Designing a minibinder for ribosome-binding factor A

How does a small protein grip a surface that is only partly greasy? This site on ribosome-binding factor A, from the Parcubacteria group, combines a largely polar helix face, strands bearing hydrophobic side chains, and a loop with exposed backbone. A binder has to cover the oily patches while repaying the polar groups for any water it displaces.

The target sequence, possibly one domain of the protein: MRKRQRTESLIQELASGFIAEHTTGKSLLTVVDVRLSSDQRTARIFVSVFPHEHEGEAQSFLTRQGREFRGYMMEHARLMHVPFMEFVVGSSVV

The starting 66-residue minibinder: MSEIEELKEEIKKIMRLIKKRKGSKYRPYMAKIFYKQVRRFLENYGNSEEYKEILEMIEKEYKKYQ

In silico complex, binder last:
Amino acid sequence: MRKRQRTESLIQELASGFIAEHTTGKSLLTVVDVRLSSDQRTARIFVSVFPHEHEGEAQSFLTRQGREFRGYMMEHARLMHVPFMEFVVGSSVV
Amino acid sequence: MSEIEELKEEIKKIMRLIKKRKGSKYRPYMAKIFYKQVRRFLENYGNSEEYKEILEMIEKEYKKYQ
């Protein structure tokens, strides 16, 4: 439980930094939650988008960034195994 | 409701989630990132008087986490 929470917090921190570094600022993209699967092999990264009409574009952007973000995680995360990550774009479902 | 009021509500909601979701250890970083993102977003609106209040609100919250 403690390790799971530390990993979720780490992923949220790094995803937030990655998005901030790679976004153009045309939409406000915010990581609001990260949820690891029970076996910790998959992480869902929940991203809020403003204005909400840009959610489709944001989802496409984040999907395209997936491989680059995984490389970023492998470089910075100090994790033995980087989970498979899925960006979930939605308003304030957290 | 106007876009400005929607943005204010979104910011308040996200700041509440940062405060609630993270312990004090991670809140400074998350608040810093969110502040930078909001500033960048607002640059698309120039010197709008309507958005100036929002910038001041975010700057105040960011400074609490320094």
């Amino acid at each position: 439980m403690r390790k799971r929470q530390r990993t979720e917090s780490l992923i949220q921190e790094l995803a937030s930094g990655f998005i901030a570094e790679h976004t153009t600022g045309k939409s406000l993209l915010t990581v609001v939650d990260v949820r690891l699967s029970s076996d910790q092999r998959t992480a869902r990264i929940f991203v809020s988008v403003f204005p909400h009409e840009h959610e489709g574009e944001a989802q496409s952007f984040l999907t395209r960034q997936g491989r680059e973000f995984r490389g970023y995680m492998m470089e910075h995360a100090r994790l033995m195994h980087v989970p498979f990550m899925e960006f979930v774009v939605g308003s304030s479902v957290v | 409701m106007s876009e400005i009021e929607e943005l204010k509500e979104e910011i308040k909601k996200i700041m509440r989630l940062i405060k609630k979701r993270k312990g004090s250890k991670y809140r400074p970083y998350m608040a810093k990132i969110f502040y930078k993102q909001v500033r960048r977003f607002l640059e698309n609106y120039g010197n709008s008087e309507e958005y100036k209040e929002i910038l001041e609100m975010i700057e105040k919250e960011y400074k609490k986490y320094q």

The binder's first helix lies along the target's strands, from Phe50 to Val32, while its second runs from the target's helix to the loop around Gly25. All structures here are computed, and each change in binding comes from a model's assessment of the predicted interface, with nothing measured. Each round makes substitutions in the baseline, the best design so far.

1. L17I+Y29E is expected to leave affinity about the same. The binder's Ile17 rests on target Val32 just as leucine does. Binder Glu29 keeps the tyrosine's contact with target Glu13 but brings two negative charges together. Any repulsion seems mild or offset, and neither substitution is kept.

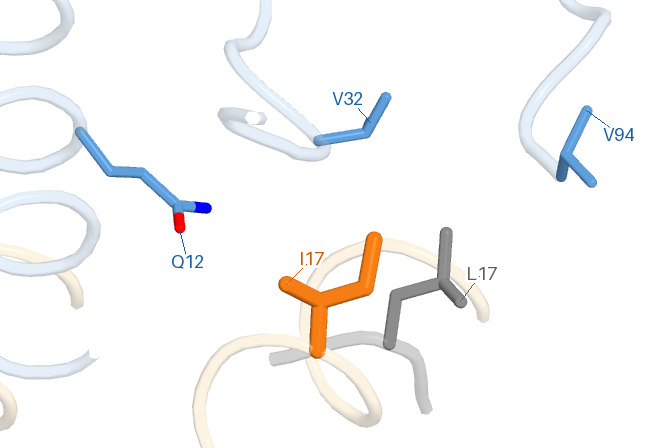
L17I beside target Gln12, Val32 and Val94, with the old side chain gray, the new one orange and target residues blue. Each close-up shows one of several predicted models, with close polar atoms joined by dashes; the text goes by what most predictions agree on, which may be fewer bonds.

2. For I14T+F41M, the predicted effect is negative. Binder Thr14 still meets target Thr30. At binder position 41, phenylalanine spans target Lys26, Ser27, Leu28, Phe50 and Pro51, whereas methionine reaches only Leu28 and Phe50. A flexible chain probably covers this patch less well than a flat ring, though the smaller, more polar Thr14 may share the blame.

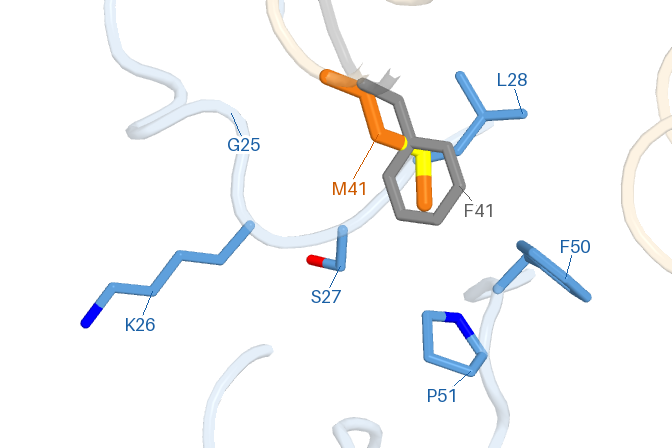
F41M with target Gly25, Lys26, Ser27, Leu28, Phe50 and Pro51.

3. K22P+Y29F makes no real difference to predicted affinity, so the baseline stands. Binder position 22, in the connecting loop, has no lasting target contact as lysine or proline. Binder Phe29 lies against target Glu13 as before, suggesting that the tyrosine hydroxyl adds little.

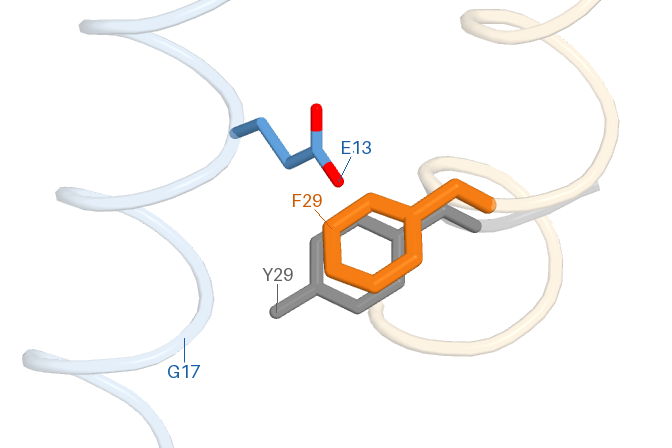
Y29F near target Glu13 and Gly17.

4. The predicted effect of E6Q is neutral, and it is set aside. Binder Glu6 and Gln6 both lean on target Phe50. They are similar in size and shape, so the charge itself appears unimportant beside this ring.

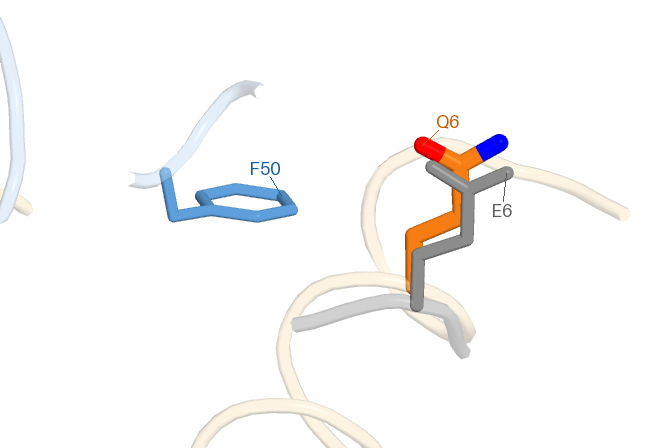
E6Q next to target Phe50.

5. With R40K, expected affinity holds steady. The binder's Arg40 hydrogen-bonds to the backbone of target Ala20 and Thr23, while lysine retains only the Thr23 bond. Either long, positive side chain seems able to serve the backbone here, and arginine stays.

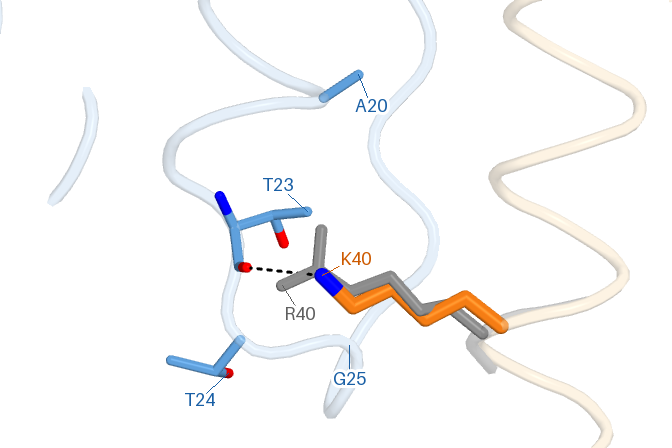
R40K with target Ala20, Thr23, Thr24 and Gly25.

6. E10R+Y45R is expected to enhance affinity. Binder Glu10 hydrogen-bonds to target Ser48 and rests on Phe50; arginine keeps the Ser48 bond and reaches the backbone of Val49 and Ser91, plausibly thanks to its length and multiple hydrogen-bond donors. Binder Arg45 grazes target Pro51, where tyrosine has no steady contact. Binder Asn44 also gains a bond to the backbone of target Thr24. The credit cannot be divided, and both substitutions enter the baseline.

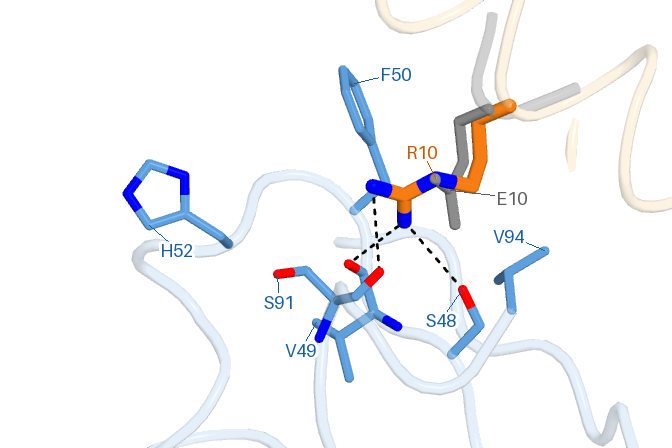
E10R among target Ser48, Val49, Phe50, His52, Ser91 and Val94.

7. L7S+F41E is expected to reduce affinity sharply. In the baseline, binder Leu7 and Phe41 both contact target Phe50, and Phe41 also covers Leu28 and Pro51. The variant cannot be placed reliably, so its contacts are unknown. A small polar group and a carboxylate are likely poor partners for this hydrophobic patch.

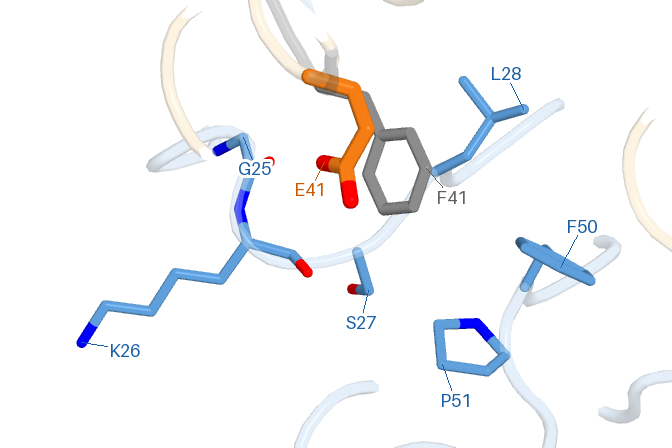
F41E laid onto the earlier design's pose, with target Gly25, Lys26, Ser27, Leu28, Phe50 and Pro51.

8. The predicted effect of L7A+I14L is strongly negative. Again the model finds no trustworthy binding position. Alanine at binder position 7 may be too short to reach target Phe50, and moving the branch point at binder position 14 may spoil the fit against target Thr30. Either or both could be responsible.

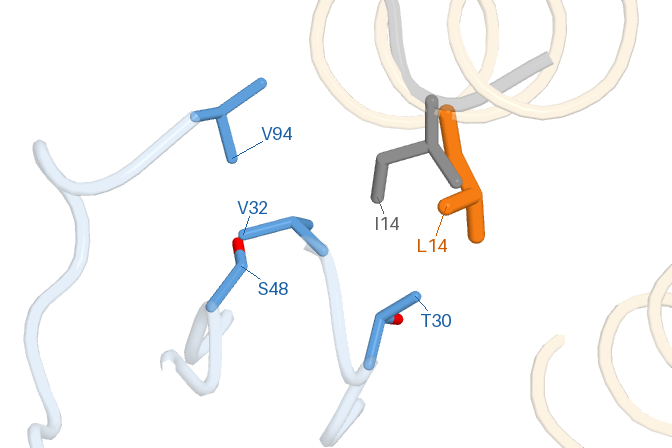
I14L laid onto the earlier design's pose, with target Thr30, Val32, Ser48 and Val94.

9. R21N+K22Y is expected to reduce affinity. Binder Arg21, initially paired with target Asp33, hydrogen-bonds to target Ser9 and Gln12 in the current baseline. The shorter asparagine only brushes target Val32 and Asp33, while binder Tyr22 takes up a bond to Gln12. Despite some gains elsewhere, binder Tyr26, Ile33 and Gln37 lose their packing on target Glu13, Ser16 and Ala20, respectively, suggesting that the second helix sits less snugly.

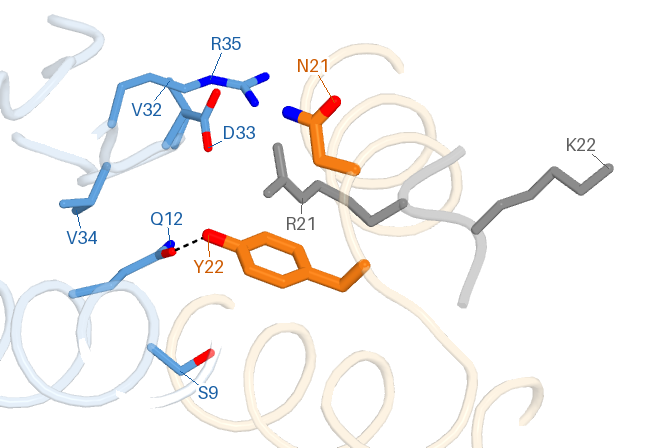
R21N+K22Y, with the old binder laid onto the new pose, near target Ser9, Gln12, Val32, Asp33, Val34 and Arg35.

10. R10E+I14Y leaves predicted affinity essentially unchanged and is not adopted. Binder Glu10 rests on target Phe50 without the arginine's hydrogen bonds, and binder Tyr14 keeps the contact with target Thr30. The larger ring may compensate, or those bonds may matter less than round 6 suggests.

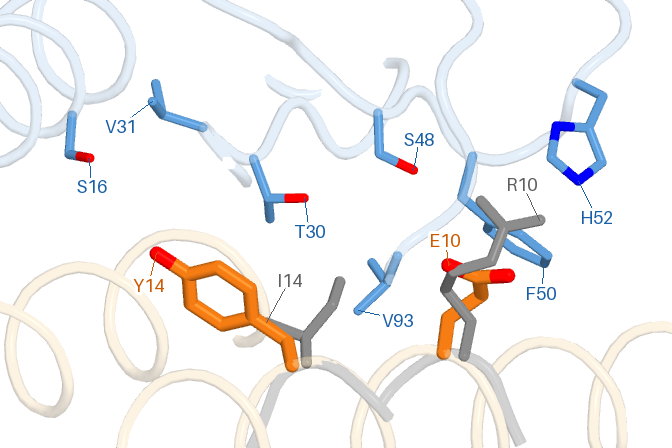
R10E+I14Y with target Ser16, Thr30, Val31, Ser48, Phe50, His52 and Val93.

11. For E6L+Q37N, the predicted effect is positive, and the pair is carried forward. Binder Leu6 offers target Phe50 a fully nonpolar neighbor, which may help where the still-polar glutamine of round 4 does not. Binder Asn37 gives up the glutamine's packing on target Ala20 and its bond to the Leu29 backbone, and only skims that region. The chemistry points toward Leu6, but neither substitution is tested alone.

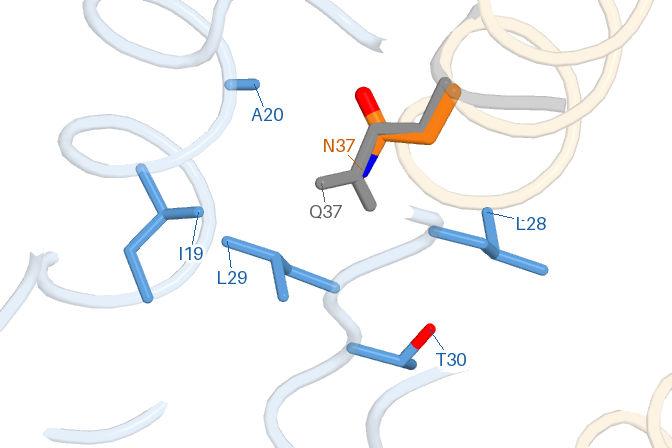
Q37N near target Ile19, Ala20, Leu28, Leu29 and Thr30.

12. M30L is expected to enhance affinity, and it joins the baseline. Binder Met30 touches target Gln12 and Ser16, while leucine touches only Gln12, so the contacts do not explain the gain. Leucine suits helices and has less flexibility to lose on binding, which could contribute.

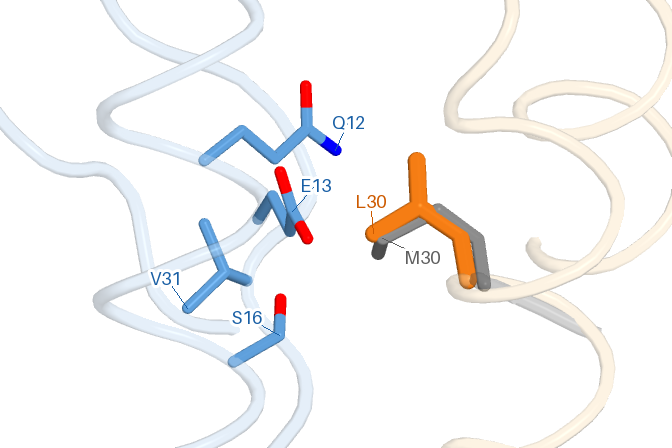
M30L with target Gln12, Glu13, Ser16 and Val31.

13. R10Y+F34V has a negative predicted effect. Binder Tyr10 looks well connected, hydrogen-bonding to target Ser48 and lying against Leu28, Val49 and Phe50, although the arginine's bond to the Val49 backbone is gone. Binder Val34 scarcely reaches target Thr30, which phenylalanine covers. Losing that ring may leave a gap, but the tyrosine could also carry a cost.

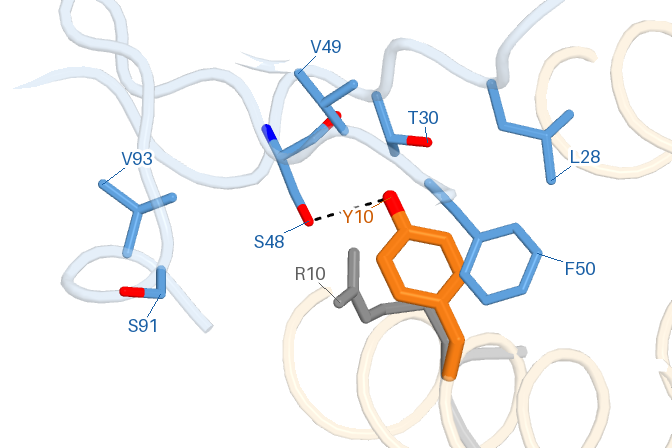
R10Y among target Leu28, Thr30, Ser48, Val49, Phe50, Ser91 and Val93.

14. R21K+R40K is expected neither to enhance nor to reduce affinity appreciably. Binder Lys21 keeps the hydrogen bond to target Gln12 but drops Ser9. Binder Lys40 bonds to the backbone of target Thr23 in place of Ala20 and lies along the loop through Gly25. The trades appear to balance, and both arginines remain.

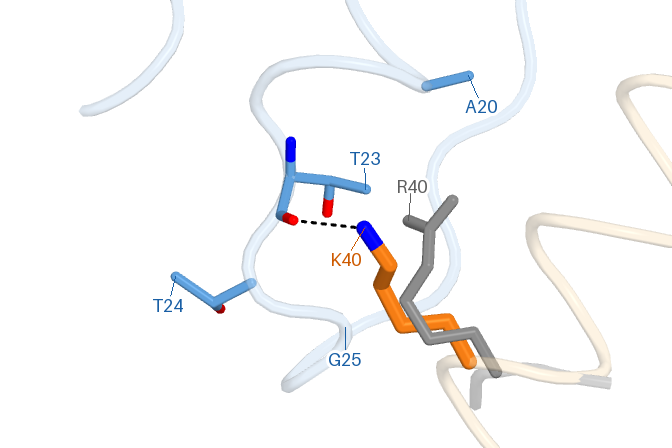
R40K beside target Ala20, Thr23, Thr24 and Gly25.

15. A large drop in affinity is expected from I14L+F41W. Binder Leu14 still meets target Thr30, but Trp41 loses target Lys26 and Pro51. Binder Arg40 also lets go of target Gly25, and Asn44 of Thr24, as though the bulkier ring pushes the loop away. However, I14L is also present in the steep decline of round 8, so tryptophan cannot take all the blame.

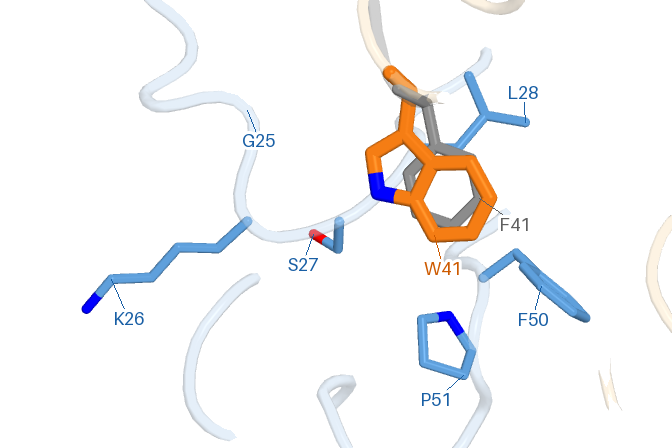
F41W with target Gly25, Lys26, Ser27, Leu28, Phe50 and Pro51.

16. L6Y+N37H has a strongly negative predicted effect. Binder Tyr6 stays on target Phe50, while His37 presses on target Thr23 and Leu28. Binder Arg10, Arg40 and Asn44 lose their bonds to the backbone of target Val49, Ala20 and Thr24, respectively, though Arg40 finds Thr23. One or both new rings may be too bulky for the helices to settle as before.

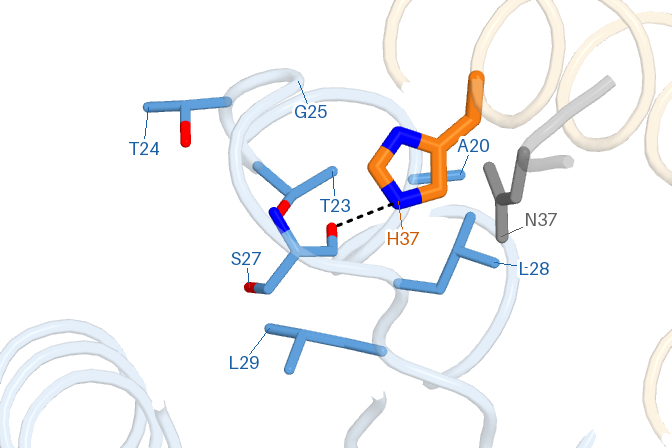
N37H near target Ala20, Thr23, Thr24, Gly25, Ser27, Leu28 and Leu29.

17. Y26L+R39K brings little change in expected affinity and is not retained. Binder Leu26 keeps the tyrosine's contacts with target Ser9 and Glu13 but loses Leu10, so a ring seems optional here. Binder position 39 has no steady target contact with either side chain.

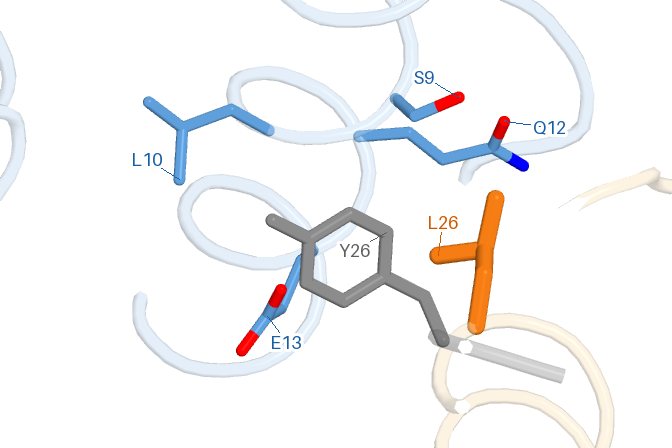
Y26L with target Ser9, Leu10, Gln12 and Glu13.

18. On its own, R21K has a neutral predicted effect, leaving the baseline in place. Binder Lys21 keeps the bond to target Gln12 and exchanges the one to Ser9 for a salt bridge with Asp33. This polar corner apparently accepts either long, positive side chain.

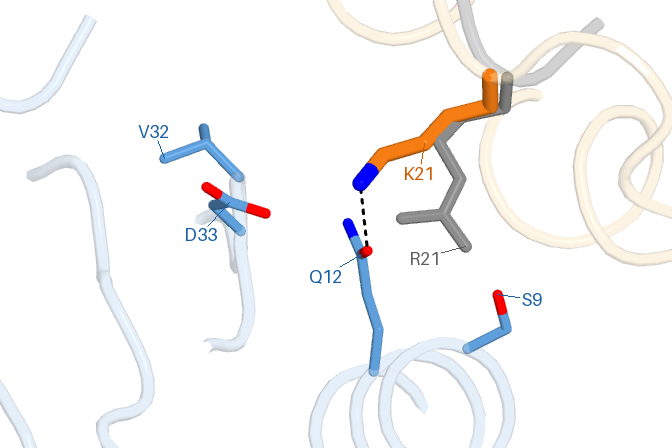
R21K near target Ser9, Gln12, Val32 and Asp33.

The best design is the baseline reached in round 12, carrying E6L+E10R+M30L+Q37N+Y45R. Its interface is modelled with confidence, and its predicted affinity is far better than that of the start.

The final sequence: MSEIELLKERIKKIMRLIKKRKGSKYRPYLAKIFYKNVRRFLENRGNSEEYKEILEMIEKEYKKYQ

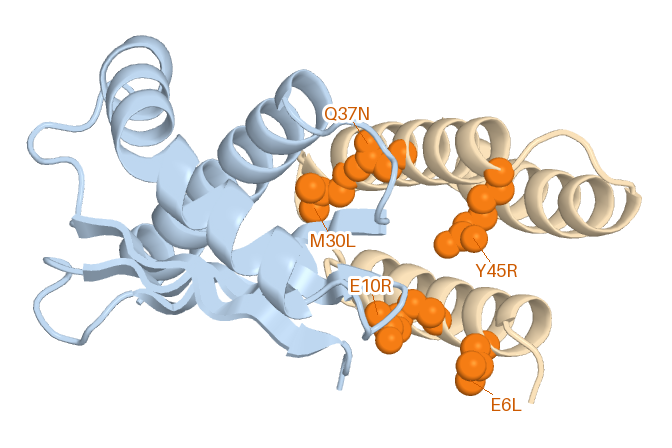
The whole final complex, with the target pale blue, the binder pale orange and side chains that differ from the start as orange spheres.

The predictions favor well-fitted hydrophobic cover for the patch formed by target Leu28, Phe50 and Pro51, supplied by binder Leu6, Leu7, Val38 and Phe41. Every variant that replaces Leu7 or Phe41 fares worse, though always with a second substitution present. Along the target's strands, binder Ile14 and Phe34 cover Thr30, and Leu17 covers Val32. Against the target's helix, leucine is preferred to methionine at binder position 30, the only gain traced to a single substitution.

Around this core, the modelled interface uses hydrogen-bond donors: arginine or lysine at binder positions 21 and 40, Asn44 against the target's loop, and Arg10 near target Ser48, although that arginine's own contribution is uncertain. Binder positions 26 and 29 appear forgiving. The predictions discourage small or polar residues at binder position 7, departures from Phe41, and the combinations that bring in Leu14, shrink Phe34 or Arg21, or put rings at positions 6 and 37. Throughout, they favor side chains that fit over those that merely add contacts.